# Changing a minibinder against a metallophosphoesterase, side chain by side chain

A phenylalanine sits on a strand of our target, a metallophosphoesterase from Pseudomonadota. Around it lie a tyrosine, a methionine, a tryptophan and loops rich in glycine and proline. This is the site for a helical minibinder of 74 residues. All structures and outcomes here are computed rather than measured, so real binding may differ.

Target sequence: MKIALLSDLHGNLEALQACLRHACGQGAGRFAFLGDLVGYGADPGAVLDIVRAHASCGAVVVQGNHDAAILHADHTLSSDARTAIDWTRARLAQPQRDFLASLPLIVRQDAICFVHSSADAPARWTYVSDERMAERSLAAAGSTWCFSGHVHDQVLYYRGAGQGLMAFRPVPGAPIPVGAHRRWLALVGSSGQPRDGNTAAAYAVFDIGRRELVFFRVPYDHACAAAKVRAAGLPEALALTLERGE

Starting binder: MAERILKGFTEKQWDFIFDFMEEYKGIKDPQEQFEALLKYVSKNTDDKEFLKILKKFSPEEREFLFRVLRGQRR

Predicted complex (target, then binder):
């Protein structure tokens, strides 16, 4: 059983479609969407409709801070993020807003925890930016495997019998054994808005039976995605982020 | 390169690497840490192929390896 883990889609239809095609080619039969389905990107409705269809087929979907911001204004977001949220809110139909409102902040099943940010007080949207924050999240998750997004970066944290969490920088396409004798927190990266200098969409696949995790970077038509952001009249910086992966 | 080699490690070989990092993460110099890894592997497994693969790492590949193992970019 393979589960595809996508996060921080940010209304990027081209990235989402590329990741879904790639995940099918990897043999993924289940999906988890780790929040921030909207915000920044020019195709929020289309992205929501695709994720909602997956949810109706049993996909795990958790709420991110941009999803929550559609429902309740969030003044901690940057000016560009707030502009994109206002633009998005004006374009969503009521069933799409209801879908966002229905999303849990955290889901635990089968020794797995799914959460957008930190499992430690998930509604605070804490960035898991180092080993100390990762340790707090993993402890609060209480699961063998915890999967998150929010930081738009791919990192694997782990702890065995030793002291403290270790960080591992995944190499795309390289399978990593994530055995149950350790505790694991994987930050799966952003499909829709990578920020590490690589324009390719990030996601991961977890083989539950084999206890094997693979991180991926999937090329997609980021020029088209950026052109849509510009055509929508959204801030120029949001198009540049897609074109540069920064 | 080291990236392609990392894709080829077995589950047991990765498990030794993760155990090593948990015990020896305090070594700051990548070349020194790599020598400690070689000793660790030679003492804890008869996997001659693993040692052979590791001994092929150039100084630059050793630095890349420990950037990965420390969770670091660049």
């Amino acid at each position: 059983m393979k589960i595809a883990l996508l996060s921080d889609l940010h209304g990027n239809l081209e990235a989402l479609q590329a990741c879904l095609r790639h995940a099918c080619g990897q043999g993924a039969g289940r999906f988890a969407f780790l929040g921030d389905l909207v915000g920044y990107g020019a195709d929020p409705g289309a992205v929501l409709d695709i994720v909602r269809a997956h949810a109706s087929c049993g996909a795990v979907v958790v709420q991110g801070n941009h999803d929550a911001a559609i429902l309740h204004a969030d003044h901690t977001l940057s000016s560009d993020a707030r502009t994109a949220i206002d633009w998005t809110r004006a374009r969503l139909a009521q069933p799409q807003r209801d879908f966002l409102a229905s999303l849990p902040l955290i889901v635990r099943q089968d020794a797995i925890c799914f959460v957008h940010s930190s499992a430690d007080a998930p509604a605070r949207w804490t960035y898991v930016s180092d080993e100390r924050m990762a340790e707090r999240s993993l402890a609060a998750a209480g699961s063998t495997w915890c999967f998150s997004g929010h930081v738009h970066d791919q990192v694997l944290y782990y702890r065995g019998a030793g002291q403290g969490l270790m960080a591992f920088r995944p190499v795309p396409g390289a399978p990593i054994p994530v055995g149950a004798h350790r505790r694991w927190l994987a930050l799966v990266g952003s499909s829709g808005q990578p920020r590490d200098g690589n324009t390719a969409a990030a996601y991961a696949v977890f083989d539950i039976g084999r206890r094997e995790l693979v991180f991926f970077r999937v090329p997609y038509d980021h020029a088209c995605a950026a052109a849509k952001v510009r055509a929508a009249g959204l801030p120029e910086a949001l198009a540049l982020t897609l074109e540069r992966g920064e | 390169m080291a990236e392609r080699i990392l894709k080829g490690f077995t589950e047991k070989q990765w498990d030794f690497i993760f155990d090593f990092m948990e015990e020896y993460k305090g070594i700051k110099d990548p070349q020194e840490q790599f020598e400690a890894l070689l000793k660790y592997v030679s003492k804890n497994t008869d996997d001659k192929e693993f040692l052979k693969i590791l001994k092929k790492f150039s100084p630059e590949e050793r630095e890349f390896l420990f950037r990965v193992l420390r969770g670091q970019r660049r």

That phenylalanine is F168, and the binder initially meets it with W14 and F18 from helix 2 and V68 and L69 from helix 5. Below, residues numbered above 100 belong to the target and the rest to the binder. Each design is made from the best one so far, called the template.

## D15→Y

D15, on helix 2, hydrogen-bonds to the target's H181 and forms a salt bridge with R182. With tyrosine in its place, binding is predicted to strengthen. Y15 lies against P177 and H181 and hydrogen-bonds to the backbone of G179, while W14 gains contact with I176. Covering this loop seems to be worth more than the charge pair. This design becomes the template.

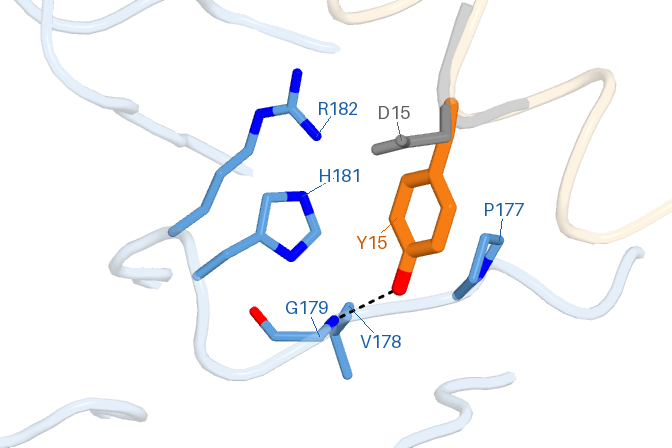
D15→Y, with the old side chain in gray, the new one in orange and target residues, including P177, G179 and H181, in blue. Dashes in these pictures mark polar contacts in a single prediction; a bond that most other predictions lack is treated as absent in the text.

## V68→N, L69→Y and Q72→D

V68 and L69 both rest on F168, with V68 also pairing backbone to backbone with R169, which Q72 only grazes. The resulting design is predicted to be a far looser binder than the template. The pose shifts, Y69 settles against S129, D153 and V155, and G71 loses its backbone bonds to A167 and R169. The bulky tyrosine may pull this end out of register, though no single change can be blamed.

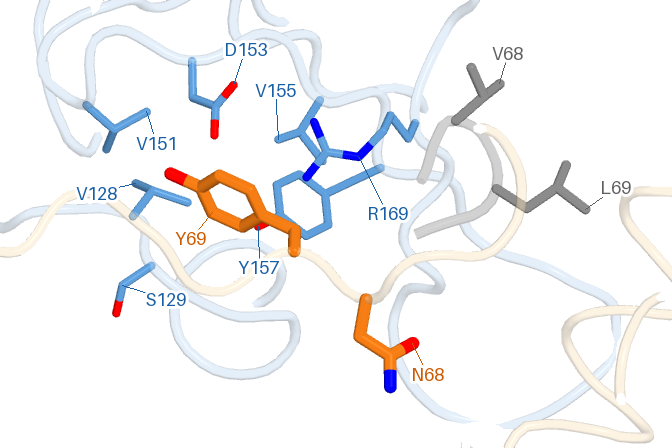
L69→Y and V68→N near target S129, D153, V155 and R169, with the old binder laid onto the new pose.

## L6→F, V68→N and R70→K

L6, on helix 1, just reaches V171 and A174. On helix 5, V68 rests on F168 and R70 skims A167. This variant is expected to bind more tightly than the template. F6 packs against F168 and V171, and N68 keeps the backbone pairing with R169 while adding a side-chain hydrogen bond to that backbone. Either could explain the gain, and all three changes are carried forward.

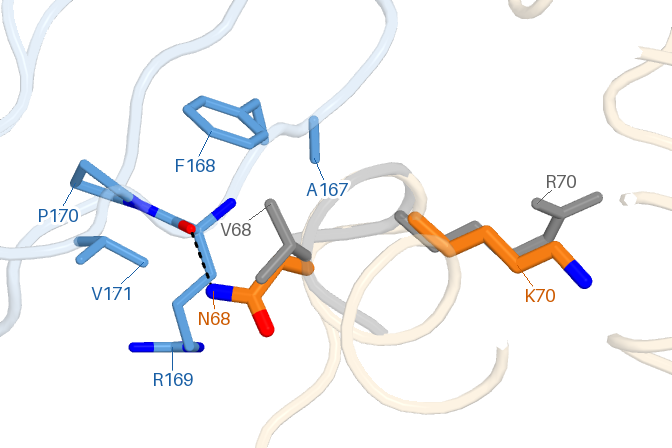
V68→N and R70→K beside target A167, F168 and R169.

## F6→V

F6 spans the target's F168 and V171. When it shrinks to valine, modelled binding weakens. V6 still touches V171 but appears too short to reach F168, so the phenylalanine stays.

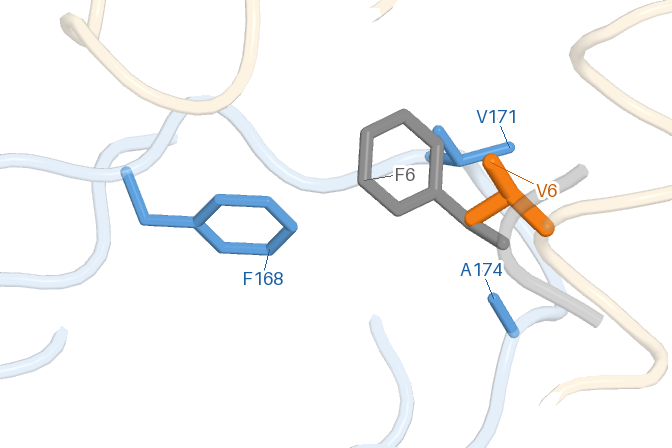
F6→V beside target F168, V171 and A174.

## Y15→N

Y15 covers P177 and H181 and bonds to G179. The asparagine design is computed to be about as tight a binder as the template. N15 gives up those contacts for a hydrogen bond to R182, which may compensate. The template keeps its tyrosine.

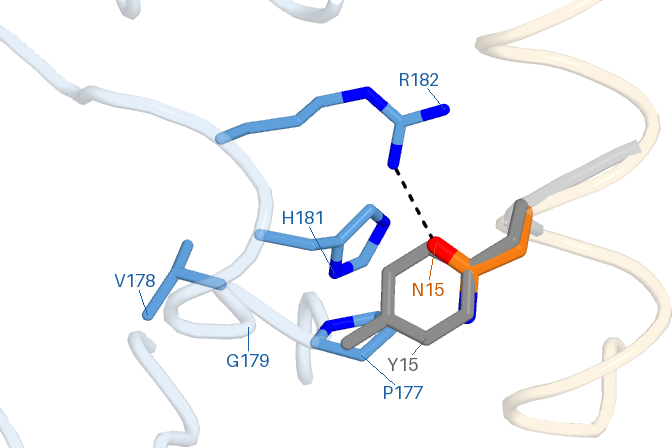
Y15→N beside target P177, H181 and R182.

## K7→F

K7, on helix 1, lies against the target loop at G173 and A174. The phenylalanine variant is predicted to bind far less tightly and is dropped. It has no reliable pose from which to read contacts. Perhaps a rigid ring fits poorly where a flexible lysine can bend toward water.

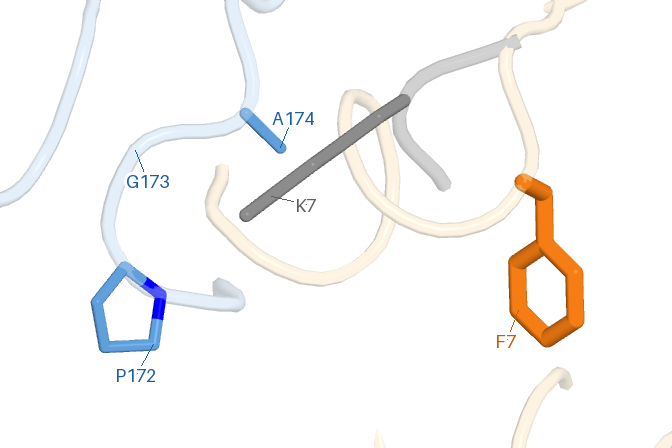
K7→F laid onto the earlier design's pose, near target P172, G173 and A174.

## I53→M

I53, on helix 4, has no steady contact with the target. With methionine there, predicted binding is essentially unchanged, and the template stands. M53 makes no steady contact either. The E22 contact with M166 and a salt bridge from K25 to E131 both vanish, suggesting that they are marginal.

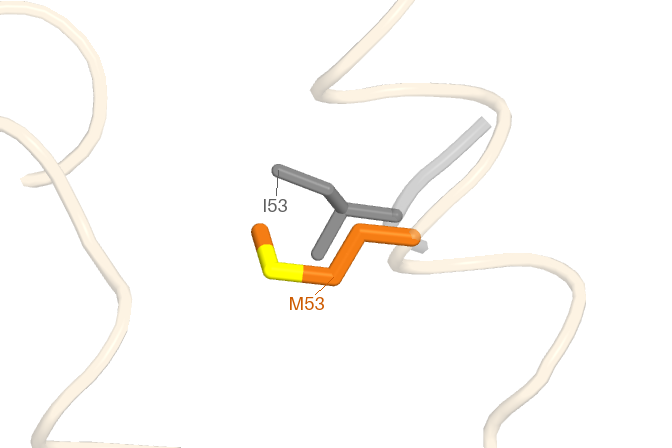
I53→M, with no target residue close enough to draw.

## F6→N, E22→K and K70→F

F6 sits on F168 and V171, and K70 brushes E131 and A167. E22, on helix 2, touches Y158 and M166, bonds to the G160 backbone and pairs with R182. The combined design is modelled as a far looser binder, without a dependable pose, and is set aside. Losing the ring at 6 and putting a positive charge near R182 are both plausible causes, but the changes cannot be separated.

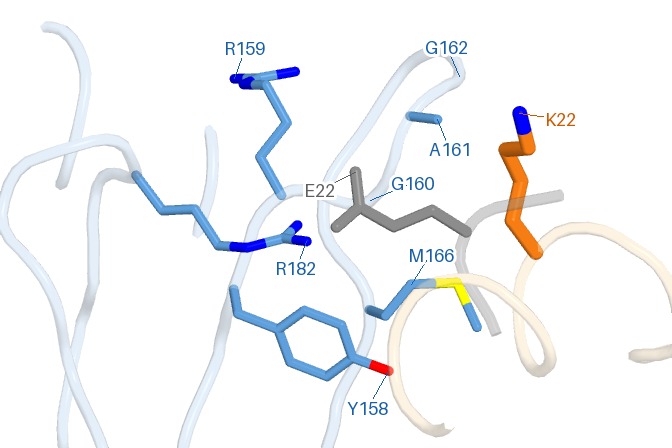
E22→K near target Y158, G160, M166 and R182.

## E3→D

E3, on helix 1, leans on V171. The aspartate variant is expected to bind about as well as the template. D3 still reaches V171, so the extra length of glutamate seems unimportant. The change is not kept.

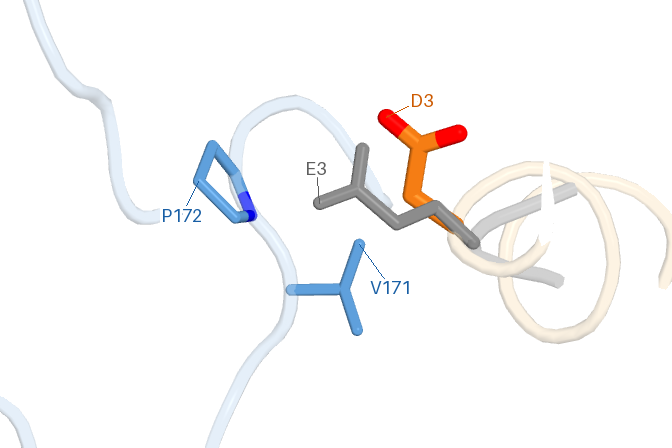
E3→D beside target V171 and P172.

## Y15→I

Y15 lies along P177, G179 and H181. When isoleucine replaces it, binding is predicted to weaken. I15 only grazes R182, and W14 loses I176. Being hydrophobic is apparently not enough here, since isoleucine offers neither tyrosine's reach nor asparagine's hydrogen bond. Y15 stays.

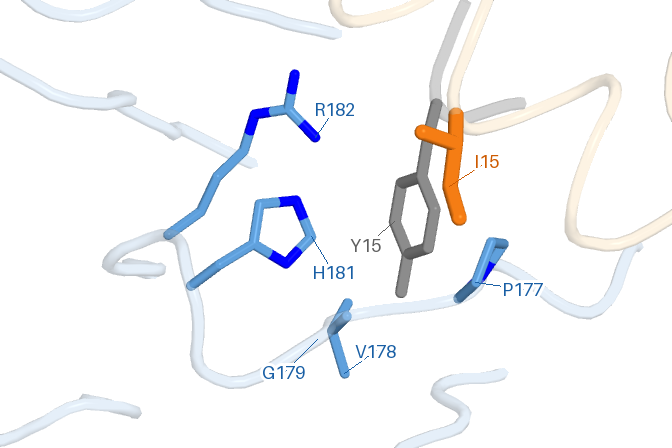
Y15→I beside target P177, G179, H181 and R182.

## W14→K

W14 nestles among F168, I176 and P177. The lysine design is computed to be a far looser binder and is discarded. It cannot be placed with confidence, probably because a slim, charged chain is a poor substitute for a broad ring on this nonpolar patch.

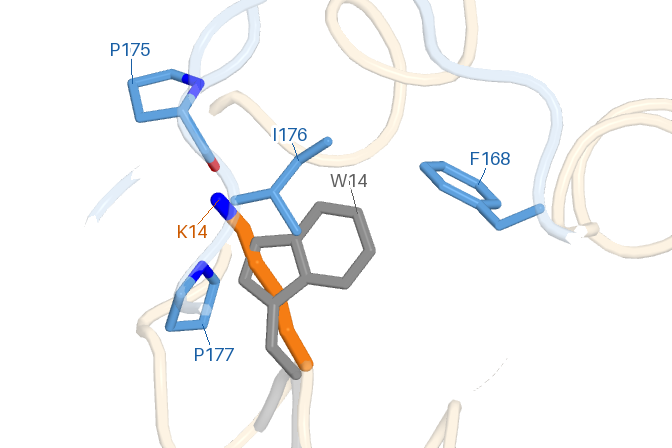
W14→K laid onto the earlier design's pose, near target F168, I176 and P177.

## F18→A

F18, one helical turn along from W14, contacts Y158, I176 and W184. The alanine variant is predicted to bind far less tightly. No trustworthy pose emerges, but a lone methyl group would presumably leave a hollow between these large target side chains. F18 is retained.

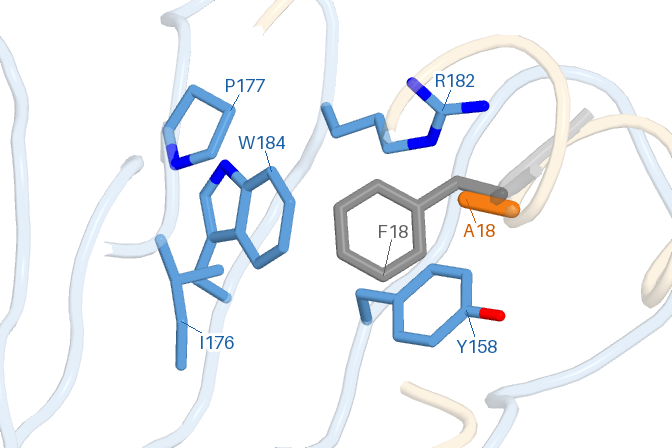
F18→A laid onto the earlier design's pose, near target Y158, I176 and W184.

## K7→T

K7 touches G173 and A174. With threonine there, modelled binding holds steady. T7 keeps the A174 contact, which suggests that this position needs neither a positive charge nor a long chain. The template is unchanged.

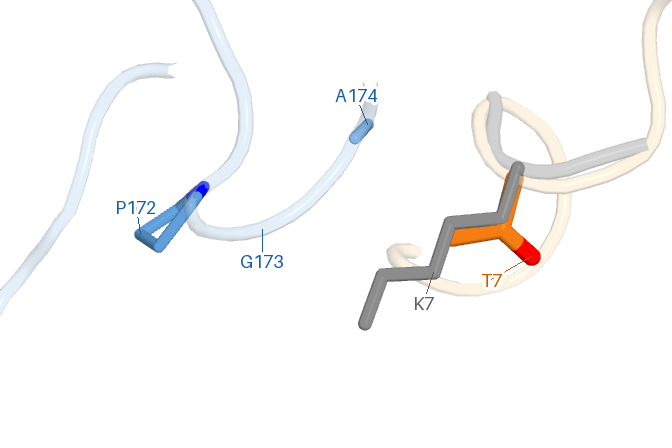
K7→T beside target P172, G173 and A174.

## F6→L

F6, which contacts F168 and V171, returns to the starting leucine while N68 and K70 remain. The result is predicted to be a looser binder than the template. L6 misses F168 and hardly reaches V171. This reversal isolates position 6 and indicates that the ring contributes to the earlier three-change gain, so F6 stays.

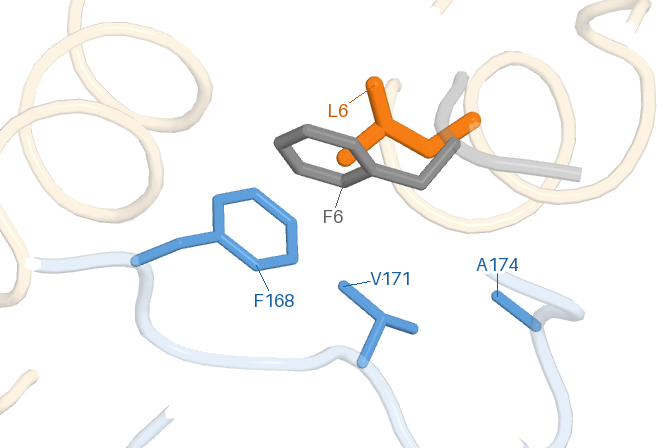
F6→L beside target F168, V171 and A174.

## E22→T

E22 contacts Y158, M166 and the G160 backbone and forms a salt bridge with R182. The threonine variant is expected to bind more tightly than the template. T22 keeps Y158 and M166, tucks against R159, G160 and G162, and hydrogen-bonds to the backbone of A161 and G162. Nearby, D19 gains a bond to the A161 backbone, and Y15 extends onto R182 and W184.

Glycine-rich loops leave their backbone accessible, and a short hydroxyl side chain probably lets this one fit closer, outweighing the lost salt bridge. This design becomes the template.

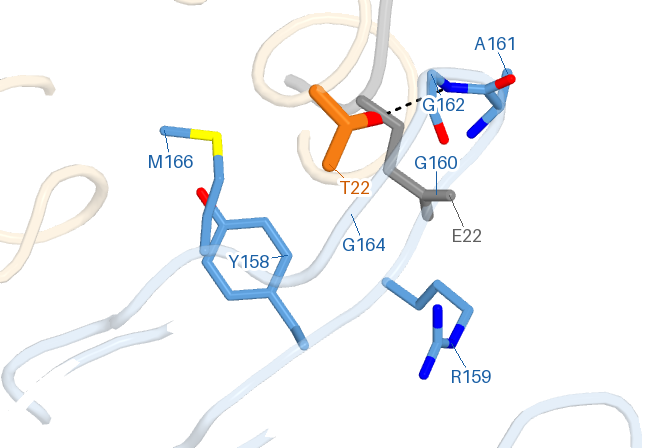
E22→T beside target Y158, G160, A161, G162 and M166.

## Y15→N alongside T22

Y15 now touches R182 and W184 as well as P177, G179 and H181. When asparagine is substituted in this setting, predicted binding weakens. N15 hydrogen-bonds to R182, but W14 loses I176 and D19 loses A161. A previously neutral change now has a cost, likely because the tyrosine does more in this template. Y15 is kept.

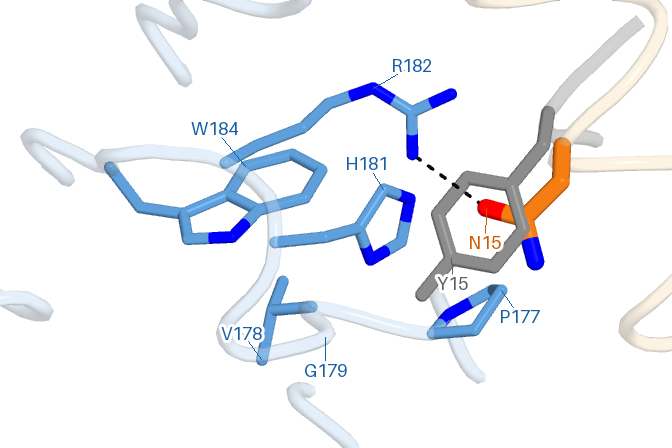
Y15→N beside target P177, H181, R182 and W184.

## R73→K

R73, in the binder's tail, pairs with D153 while lying against the similarly charged R169. The lysine design is modelled as about as tight a binder as the template, and is not adopted. K73 still touches R169 but loses the salt bridge. Less repulsion from R169 may offset that loss.

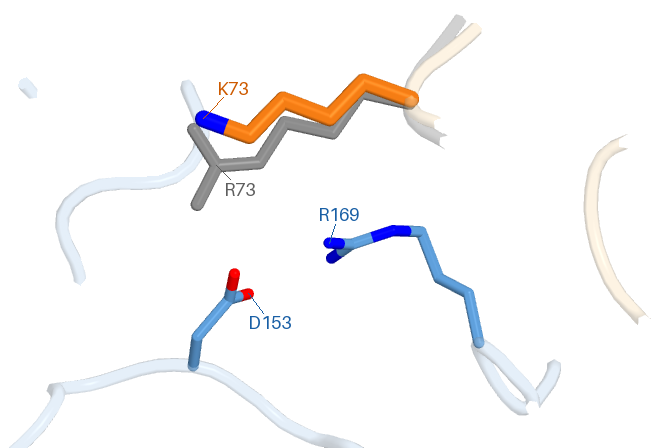
R73→K beside target D153 and R169.

## K7→F alongside T22

K7 rests on A174 in the current template. The phenylalanine variant is expected to bind far less tightly, and again no reliable pose appears. Since threonine is tolerated in the earlier template, the ring is a likelier culprit than the lost charge, though there are no contacts to confirm it.

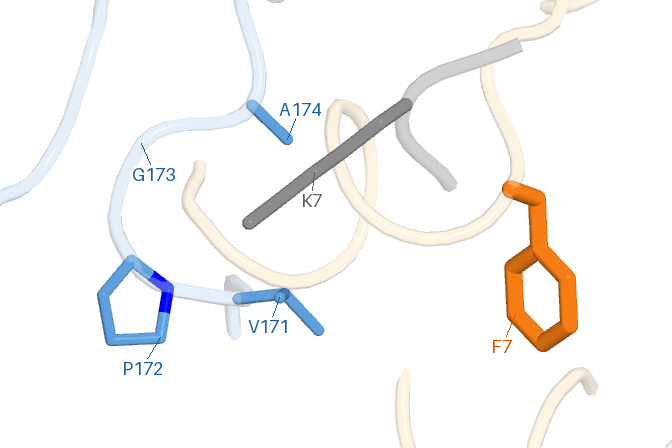
K7→F laid onto the earlier design's pose, near target V171, G173 and A174.

## The best design

The best design carries L6→F, D15→Y, E22→T, V68→N and R70→K. It is predicted to bind far better than the starting binder, with a confidently modelled interface.

Final binder: MAERIFKGFTEKQWYFIFDFMTEYKGIKDPQEQFEALLKYVSKNTDDKEFLKILKKFSPEEREFLFRNLKGQRR

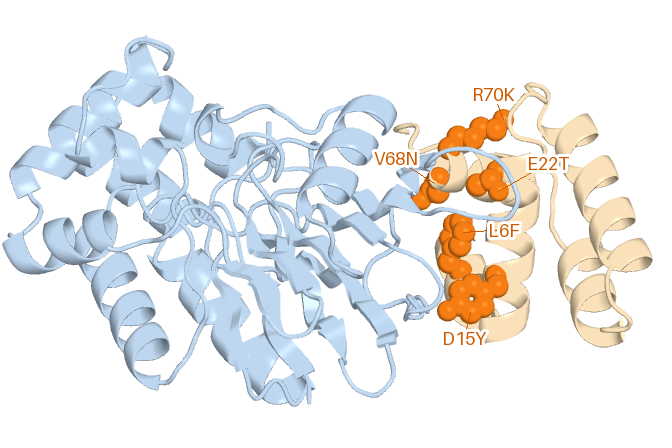
The final complex, with the target in pale blue, the binder in pale orange and side chains that differ from the start as orange spheres.

## What this target wants

The predictions favor an aromatic core on the binder: F6 against F168 and V171, W14 among F168, I176 and P177, and F18 against Y158, I176 and W184. They also favor tyrosine at 15, which both covers the loop from P177 to R182 and bonds to its backbone. Asparagine matches it only before T22 is present.

Around that core, the preferred designs hydrogen-bond to the target's backbone, even at the price of side-chain salt bridges to R182. Short, polar threonine at 22 suits the glycine-rich loop. N68 and G71 pair with the backbone at R169 and A167, although the separate values of N68 and K70 are untested.

Positions 3, 53 and 73 tolerate conservative changes, and position 7 accepts threonine. The predictions argue against phenylalanine at 7, smaller aliphatic side chains at 6, 15 or 18, lysine at 14, and combined changes around helix 5 that disturb its backbone pairing with the target.